# Tuning a minibinder against a RimJ/RimL family acetyltransferase

The target is a protein N-acetyltransferase of the RimJ/RimL family.

Target sequence: MPASLPSFVVPQLETEHLLLRGHLPSDLAPFVAMWAEPAFYRFLSPQPLSQEEVWTKMLRHTGLWPLLGYGYWAIEEKSTGAFIGAVGFADWRRIIEPALNGIPEMGWVLAPQVQGRGYATEAARAALSWEAAHLAAPRLVCLIHPENLASRRMAEKNGYQEYARTIYKGQPGLLLERWP

Starting binder sequence: MMTLDEAFEIFARYVRKRKAGRGPTPSEARESKRALRLIKKALVSTPEEAAFLRAITDAAMAPEGSRESLERLLEKAKSEKARRLIEALLEEL

Co-folded model of the target and the binder:
Amino acid sequence: MPASLPSFVVPQLETEHLLLRGHLPSDLAPFVAMWAEPAFYRFLSPQPLSQEEVWTKMLRHTGLWPLLGYGYWAIEEKSTGAFIGAVGFADWRRIIEPALNGIPEMGWVLAPQVQGRGYATEAARAALSWEAAHLAAPRLVCLIHPENLASRRMAEKNGYQEYARTIYKGQPGLLLERWP
Amino acid sequence: MMTLDEAFEIFARYVRKRKAGRGPTPSEARESKRALRLIKKALVSTPEEAAFLRAITDAAMAPEGSRESLERLLEKAKSEKARRLIEALLEEL
């Protein structure tokens, strides 16, 4: 009998209000709805994303885990069971100066309707606690549009400090770093 | 009390484990964190030194080309402490 194919498990994290889990196919519809909102995508994309593009993002979030040992979690609100966003770490192999290859890059996105509830900070802290225990990377980075003041404040609250300014795919970007 | 040489060795071993695809134990994670803090304190007094330490750690953790990049940084190192860190990393890689 041939052995079953290897499987991977996205580690599940639980917080006071949130469950951080691997993506499920059922996340597609609410994620497409989020990517249709200008308030959600304005610093991430010049236009809303199609269903195919959102599906590709979900596959990229998931594929990081078996390839790198880290990746993105889907964020579920426990009280409603609703998918409300994503948070995690990646190596996107960006062509960018200064280069980021090999350094885990943190990212987070939340549905506009849950903003102001502290969920971004709660999710980020859970992800960072996991990273410290399981990766203990010597540095973490994030890339944020300079005008995205909310994300900049969130990054700074979580120990990130600006170390460079860049242009990525024609858009201005701030690079921030976090040391342990 | 951790010495600087011990911090270099601890950090270099951490890099080796990570590049082999293995995560640290909780004890190793705490040790690596303390080591890196001590390394930063000892090596960085100026923005240029911070950038150089960043270059060293980025090169060490890069998925490919770590040895070549670290060898180039070794040639550019301006302090004995920075040279010793790079040498510890090269020995483990």

Structures and outcomes here are computed rather than measured, with each change's effect inferred from how a prediction model rates the interface.

## Around the target's E177 and W179

The first variant makes the change A50→K in the binder's third helix, where alanine has no steady contact with the target. It ranks better than the start and becomes the working design. The lysine forms a salt bridge with the target's E177 and lies against W179, so its length and positive charge probably let it use a surface that alanine cannot reach.

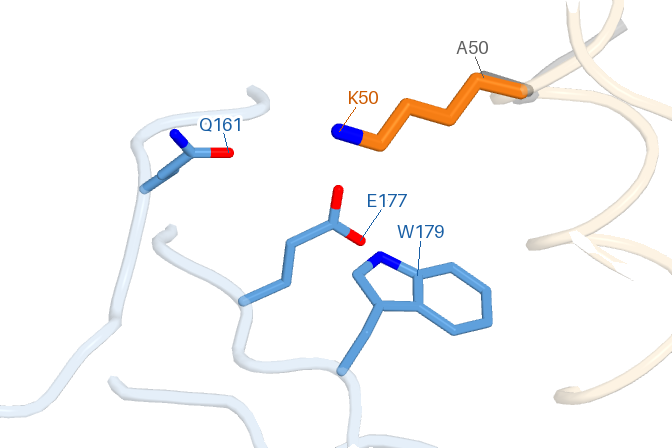
A50→K, with the old side chain in gray, the new one in orange and the target's Q161, E177 and W179 in blue. Throughout, dashed lines are the polar contacts of just the one model drawn; the text follows the consensus of the predictions, so the two can differ.

Next, A29→M and K40→E are made together in the second helix. A29 grazes the target's A132 and A136, and K40 just reaches its W179. The pair is predicted to weaken binding greatly, and neither change is kept. The binder can no longer be placed reliably, so there are no contacts to show which change is responsible.

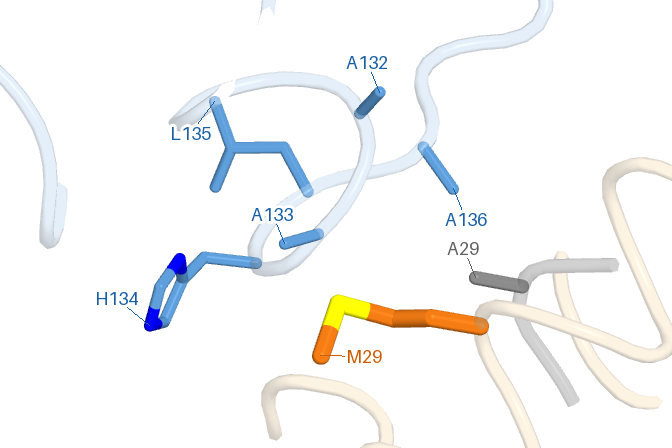
A29→M beside target residues A132 to A136.

R54→Y replaces a third-helix arginine that forms a salt bridge with the target's E177 and rests against Y163 and the similarly charged R139. This variant ranks far lower than the working design. Tyrosine touches the target's E177 and W179 but cannot supply the salt bridge. The binder's A62 and P63 gain contact with the target's N101, while its K33, L36 and R37 all leave the target's P180, suggesting that arginine helps set the position of the whole binder.

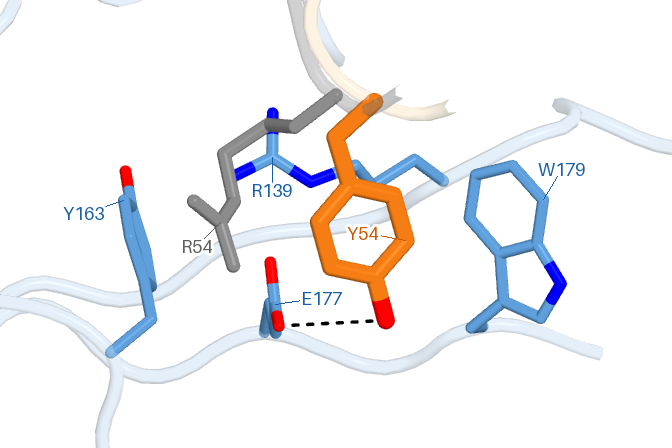
R54→Y with the target's R139, Y163, E177 and W179.

## Along the target's L135 to R139 stretch

The next variant combines Y14→F and M61→L. In the first helix, Y14 hydrogen-bonds to the target's backbone at L135, A136 and A137 and sits against A136 and P138. In the third, M61 touches the target's I103 and P138. Together the changes are predicted to diminish binding. F14 retains only its contact with A136, and L61 only that with P138, although the binder's R18 gains a hydrogen bond to the target's L135 backbone. The missing hydroxyl, leucine's shorter reach or both could account for the loss.

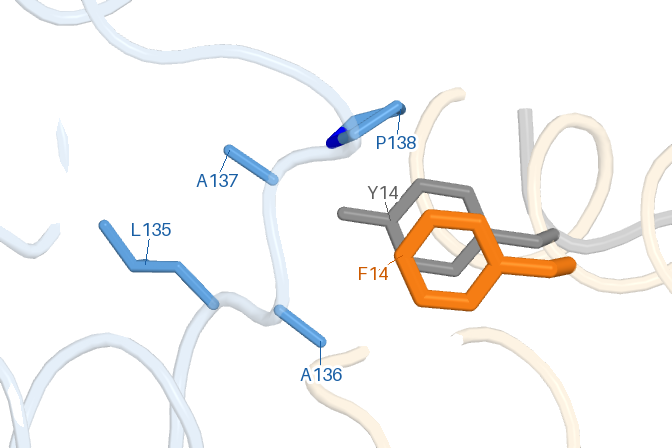
Y14→F beside the target's L135, A136, A137 and P138.

R54→L and D58→E alter two salt-bridging residues of the third helix. R54 pairs with the target's E177, while D58 pairs with its R139 and touches I103. The variant ranks much worse, and no dependable bound arrangement emerges. Leucine cannot pair with an acid and glutamate needs more room than aspartate, but these possible costs cannot be separated here.

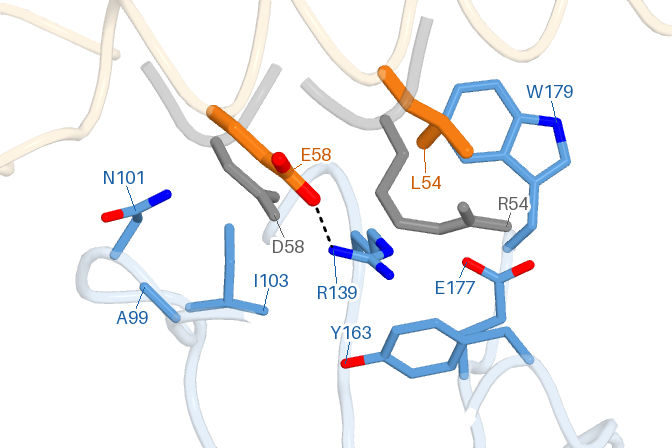
R54→L and D58→E among target residues including I103, R139, Y163 and E177.

R18→L, in the first helix, comes with A62→Y, in the loop after the third. Both original residues make only glancing contact, R18 with the target's Y70 and L135, and A62 with its N101. Binding is predicted to weaken sharply. The binder's placement becomes uncertain, and the light original contacts do not explain so large an effect.

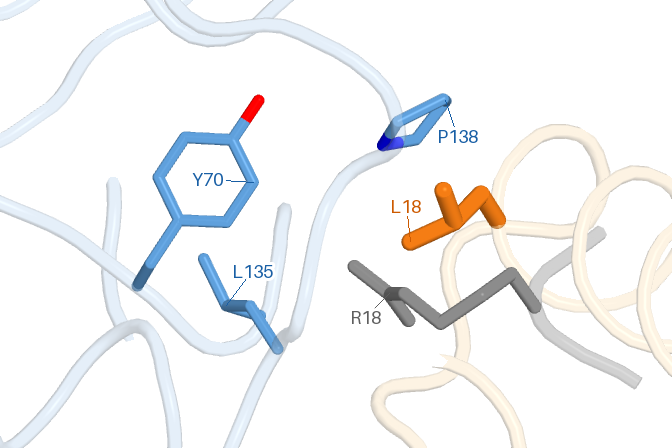
R18→L near the target's Y70, L135 and P138.

## The binder's third helix and its surroundings

With A50→K still the only change carried forward, R54→S is paired with P63→S. R54 contacts the target's R139, Y163 and E177, and the loop residue P63 rests on the target's G102. This variant ranks lower. S54 touches only R139, S63 brushes the target's R93, and the second helix again loses contact with the target's P180. The resemblance to R54→Y suggests that losing arginine matters, though the proline change may also contribute.

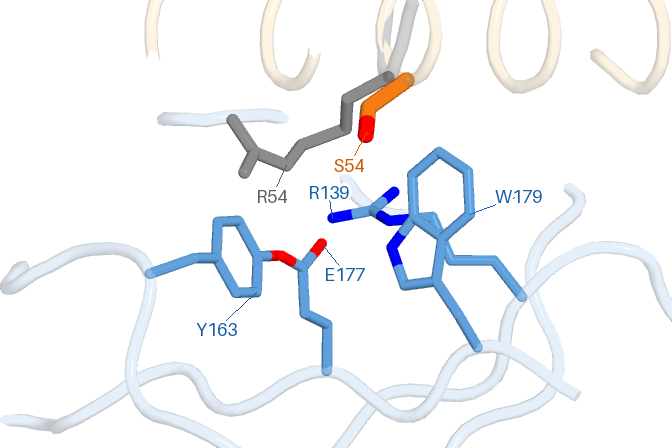
R54→S with the target's R139, Y163, E177 and W179.

On its own, D58→V puts a branched hydrophobic side chain where aspartate touches the target's I103 and pairs with R139. The change is predicted to diminish binding greatly. Valine only skims the target's A99, N101, I103 and R139. New contacts from the binder's Y14 to the target's L135, and from its K33 to the target's A132, do not compensate. A likely reason is that valine offers the charged R139 no polar partner and makes little close contact in return.

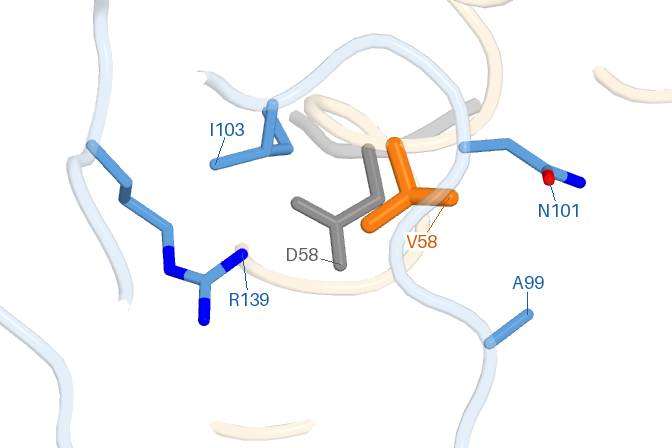
D58→V near the target's A99, N101, I103 and R139.

R18→W and K50→Y introduce two aromatic rings. R18 lies just within reach of the target's Y70 and L135, while K50 pairs with the target's E177 and leans on W179. The result ranks worse than the working design. Tryptophan meets the target's P104, L135 and A137, and tyrosine hydrogen-bonds to E177 and W179 while staying against the latter. The binder's A62 also gains contact with the target's N101. These additions may be outweighed by the lost salt bridge, or by the binder's Y14 moving off the target's P138.

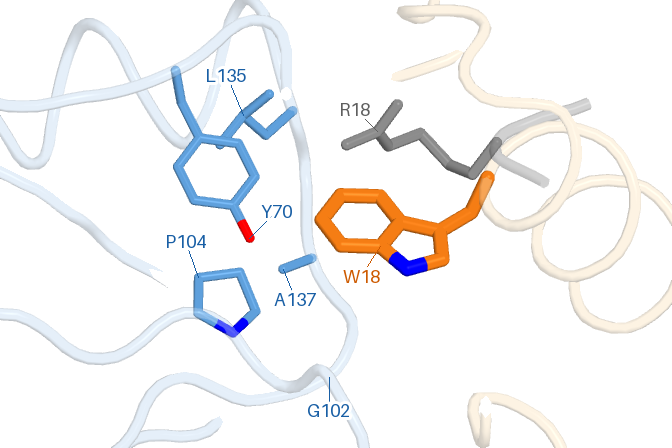
R18→W among the target's Y70, G102, P104, L135 and A137.

T57→Q lengthens a third-helix side chain that sits against the target's W179. This single change ranks far lower and leaves the model without a reliable complex. One possibility is that compact threonine fits a space too tight for glutamine, but there are no new contacts to confirm it.

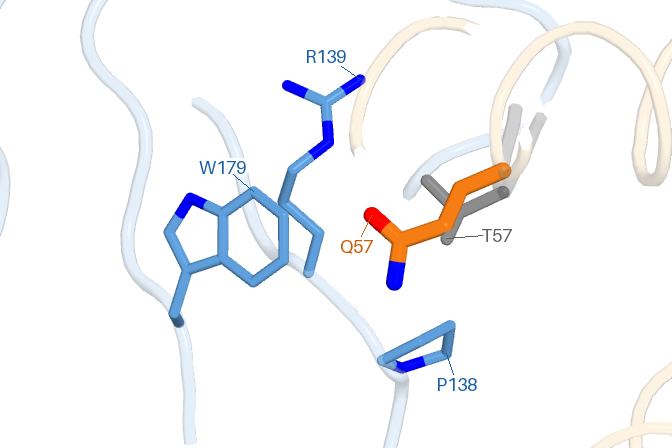
T57→Q beside the target's P138, R139 and W179.

G23→L is combined with D58→S. G23, in the loop between the first two helices, grazes the target's H134, and D58 contacts the target's I103 and forms its salt bridge with R139. The pair is predicted to boost binding greatly, and both changes enter the working design. Leucine settles against the target's G69, serine hydrogen-bonds to R139, and the binder's K33 gains contact with the target's A132. Leucine may extend the interface while serine, unlike valine, preserves a polar partner for R139. Neither is tested alone, so the credit belongs to the pair.

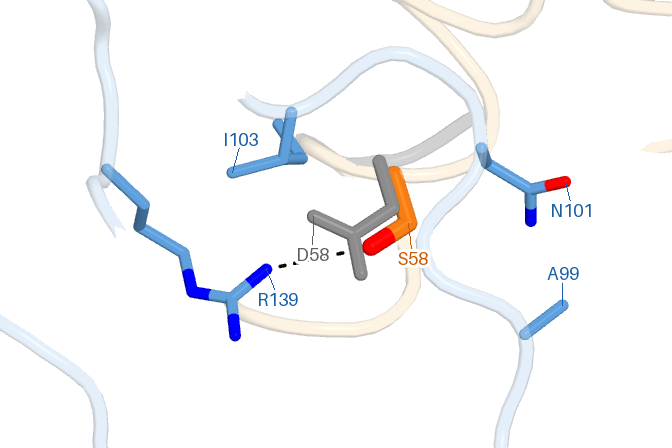
D58→S near the target's A99, N101, I103 and R139.

## The surface around the target's P138 and P180

L36→F enlarges a second-helix residue that touches the target's P138 and P180. The variant ranks higher, and the change is carried forward. Phenylalanine keeps both proline contacts and adds the target's A137, while the binder's R18 comes to rest on the target's L135. A broad aromatic ring probably covers this nonpolar patch more fully than leucine does.

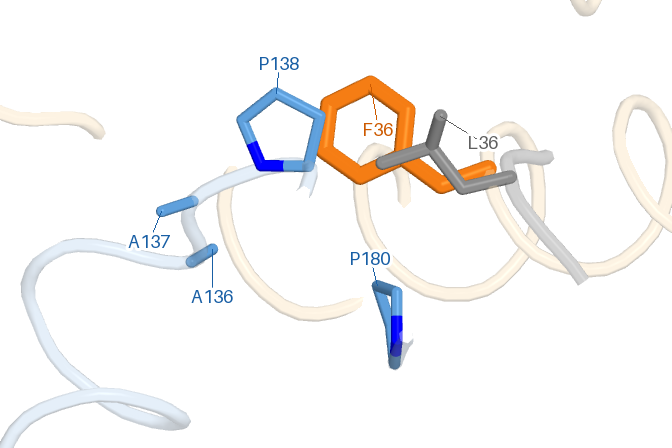
L36→F with the target's A136, A137, P138 and P180.

A29→M now appears alongside M61→R. A29 lightly contacts the target's A132, A133 and A136, and M61 lies against its I103 and P138. Compared with the working design, this variant ranks far worse, and its position on the target is unresolved. Methionine may crowd position 29, or arginine may bring a charge into a nonpolar site. Both variants containing A29→M fare poorly, but neither isolates it.

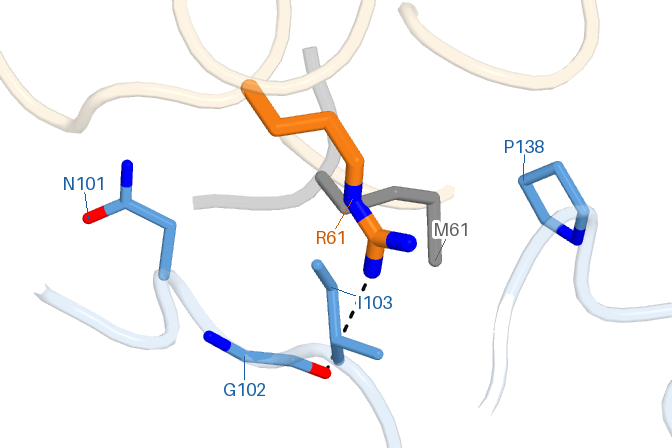
M61→R near the target's N101, G102, I103 and P138.

K40→V shortens a second-helix side chain resting on the target's W179 and removes its charge. Predicted binding is essentially unchanged, and the working design keeps lysine. Valine touches W179 too, which suggests that this contact relies on the hydrocarbon part of the side chain and does not need a positive charge.

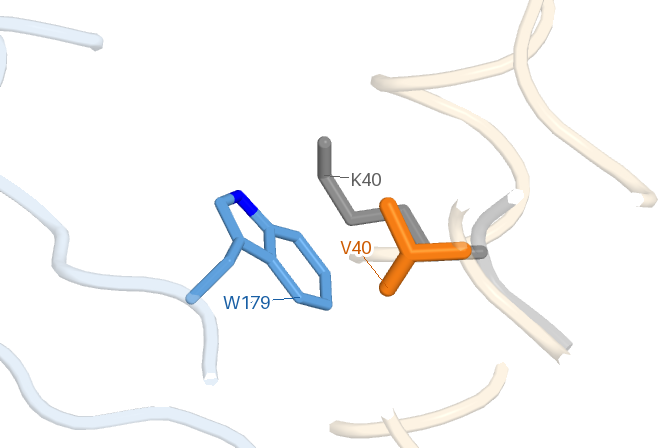
K40→V beside the target's W179.

## The binder's loop beside the target's H134

P24→R replaces a loop proline that lies against the target's H134 and L135. The change is predicted to weaken binding substantially and is not kept. Arginine only brushes H134, the binder's neighboring L23 leaves the target's G69, and its M61 loses the target's P138. Proline's rigid ring probably both supplies a contact and holds the loop in a shape that positions L23.

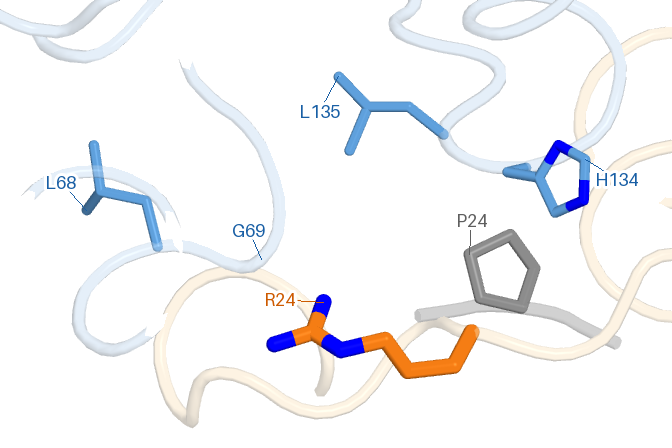
P24→R near the target's L68, G69, H134 and L135.

## What this target wants from a binder

The best design overall carries G23→L, L36→F, A50→K and D58→S. It ranks far better than the start, and its interface is predicted with confidence.

Final binder sequence: MMTLDEAFEIFARYVRKRKAGRLPTPSEARESKRAFRLIKKALVSTPEEKAFLRAITSAAMAPEGSRESLERLLEKAKSEKARRLIEALLEEL

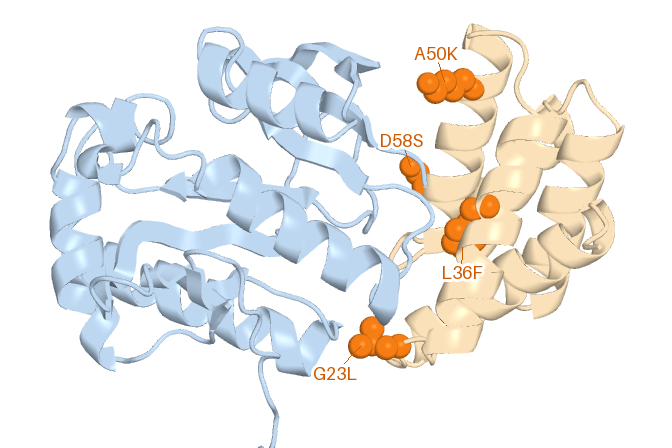
The final complex, with the target in pale blue, the binder in pale orange and the side chains that differ from the start as orange spheres.

The predictions favor a largely nonpolar cluster around the target's P138, formed by the binder's F11, Y14, F36, T57 and M61. Phenylalanine is preferred to leucine at 36, and compact threonine to glutamine at 57. Tyrosine at 14 adds hydrogen bonds to the target's backbone and methionine at 61 reaches the target's I103, although neither position is varied alone.

Beside the target's E177 and W179, the predictions favor long, positively charged side chains at binder positions 50 and 54. In the final model both touch W179, but only R54 retains a salt bridge, and every variant that replaces it ranks lower. Binder position 40 is more tolerant, accepting lysine or valine.

In the binder's first loop, proline is favored at 24, and leucine at 23 is favored in combination with a small, polar serine at 58 in the third helix. That serine touches the target's N101 in the final model, so its earlier hydrogen bond to R139 may not be essential.

The clearest changes to avoid are P24→R, R54→Y, T57→Q and D58→V, each predicted to weaken binding greatly on its own. Larger side chains at binder positions 29 and 62, replacements for R18, an acid at 40 and a positive charge at 61 also call for caution, though the evidence against them comes only from paired changes.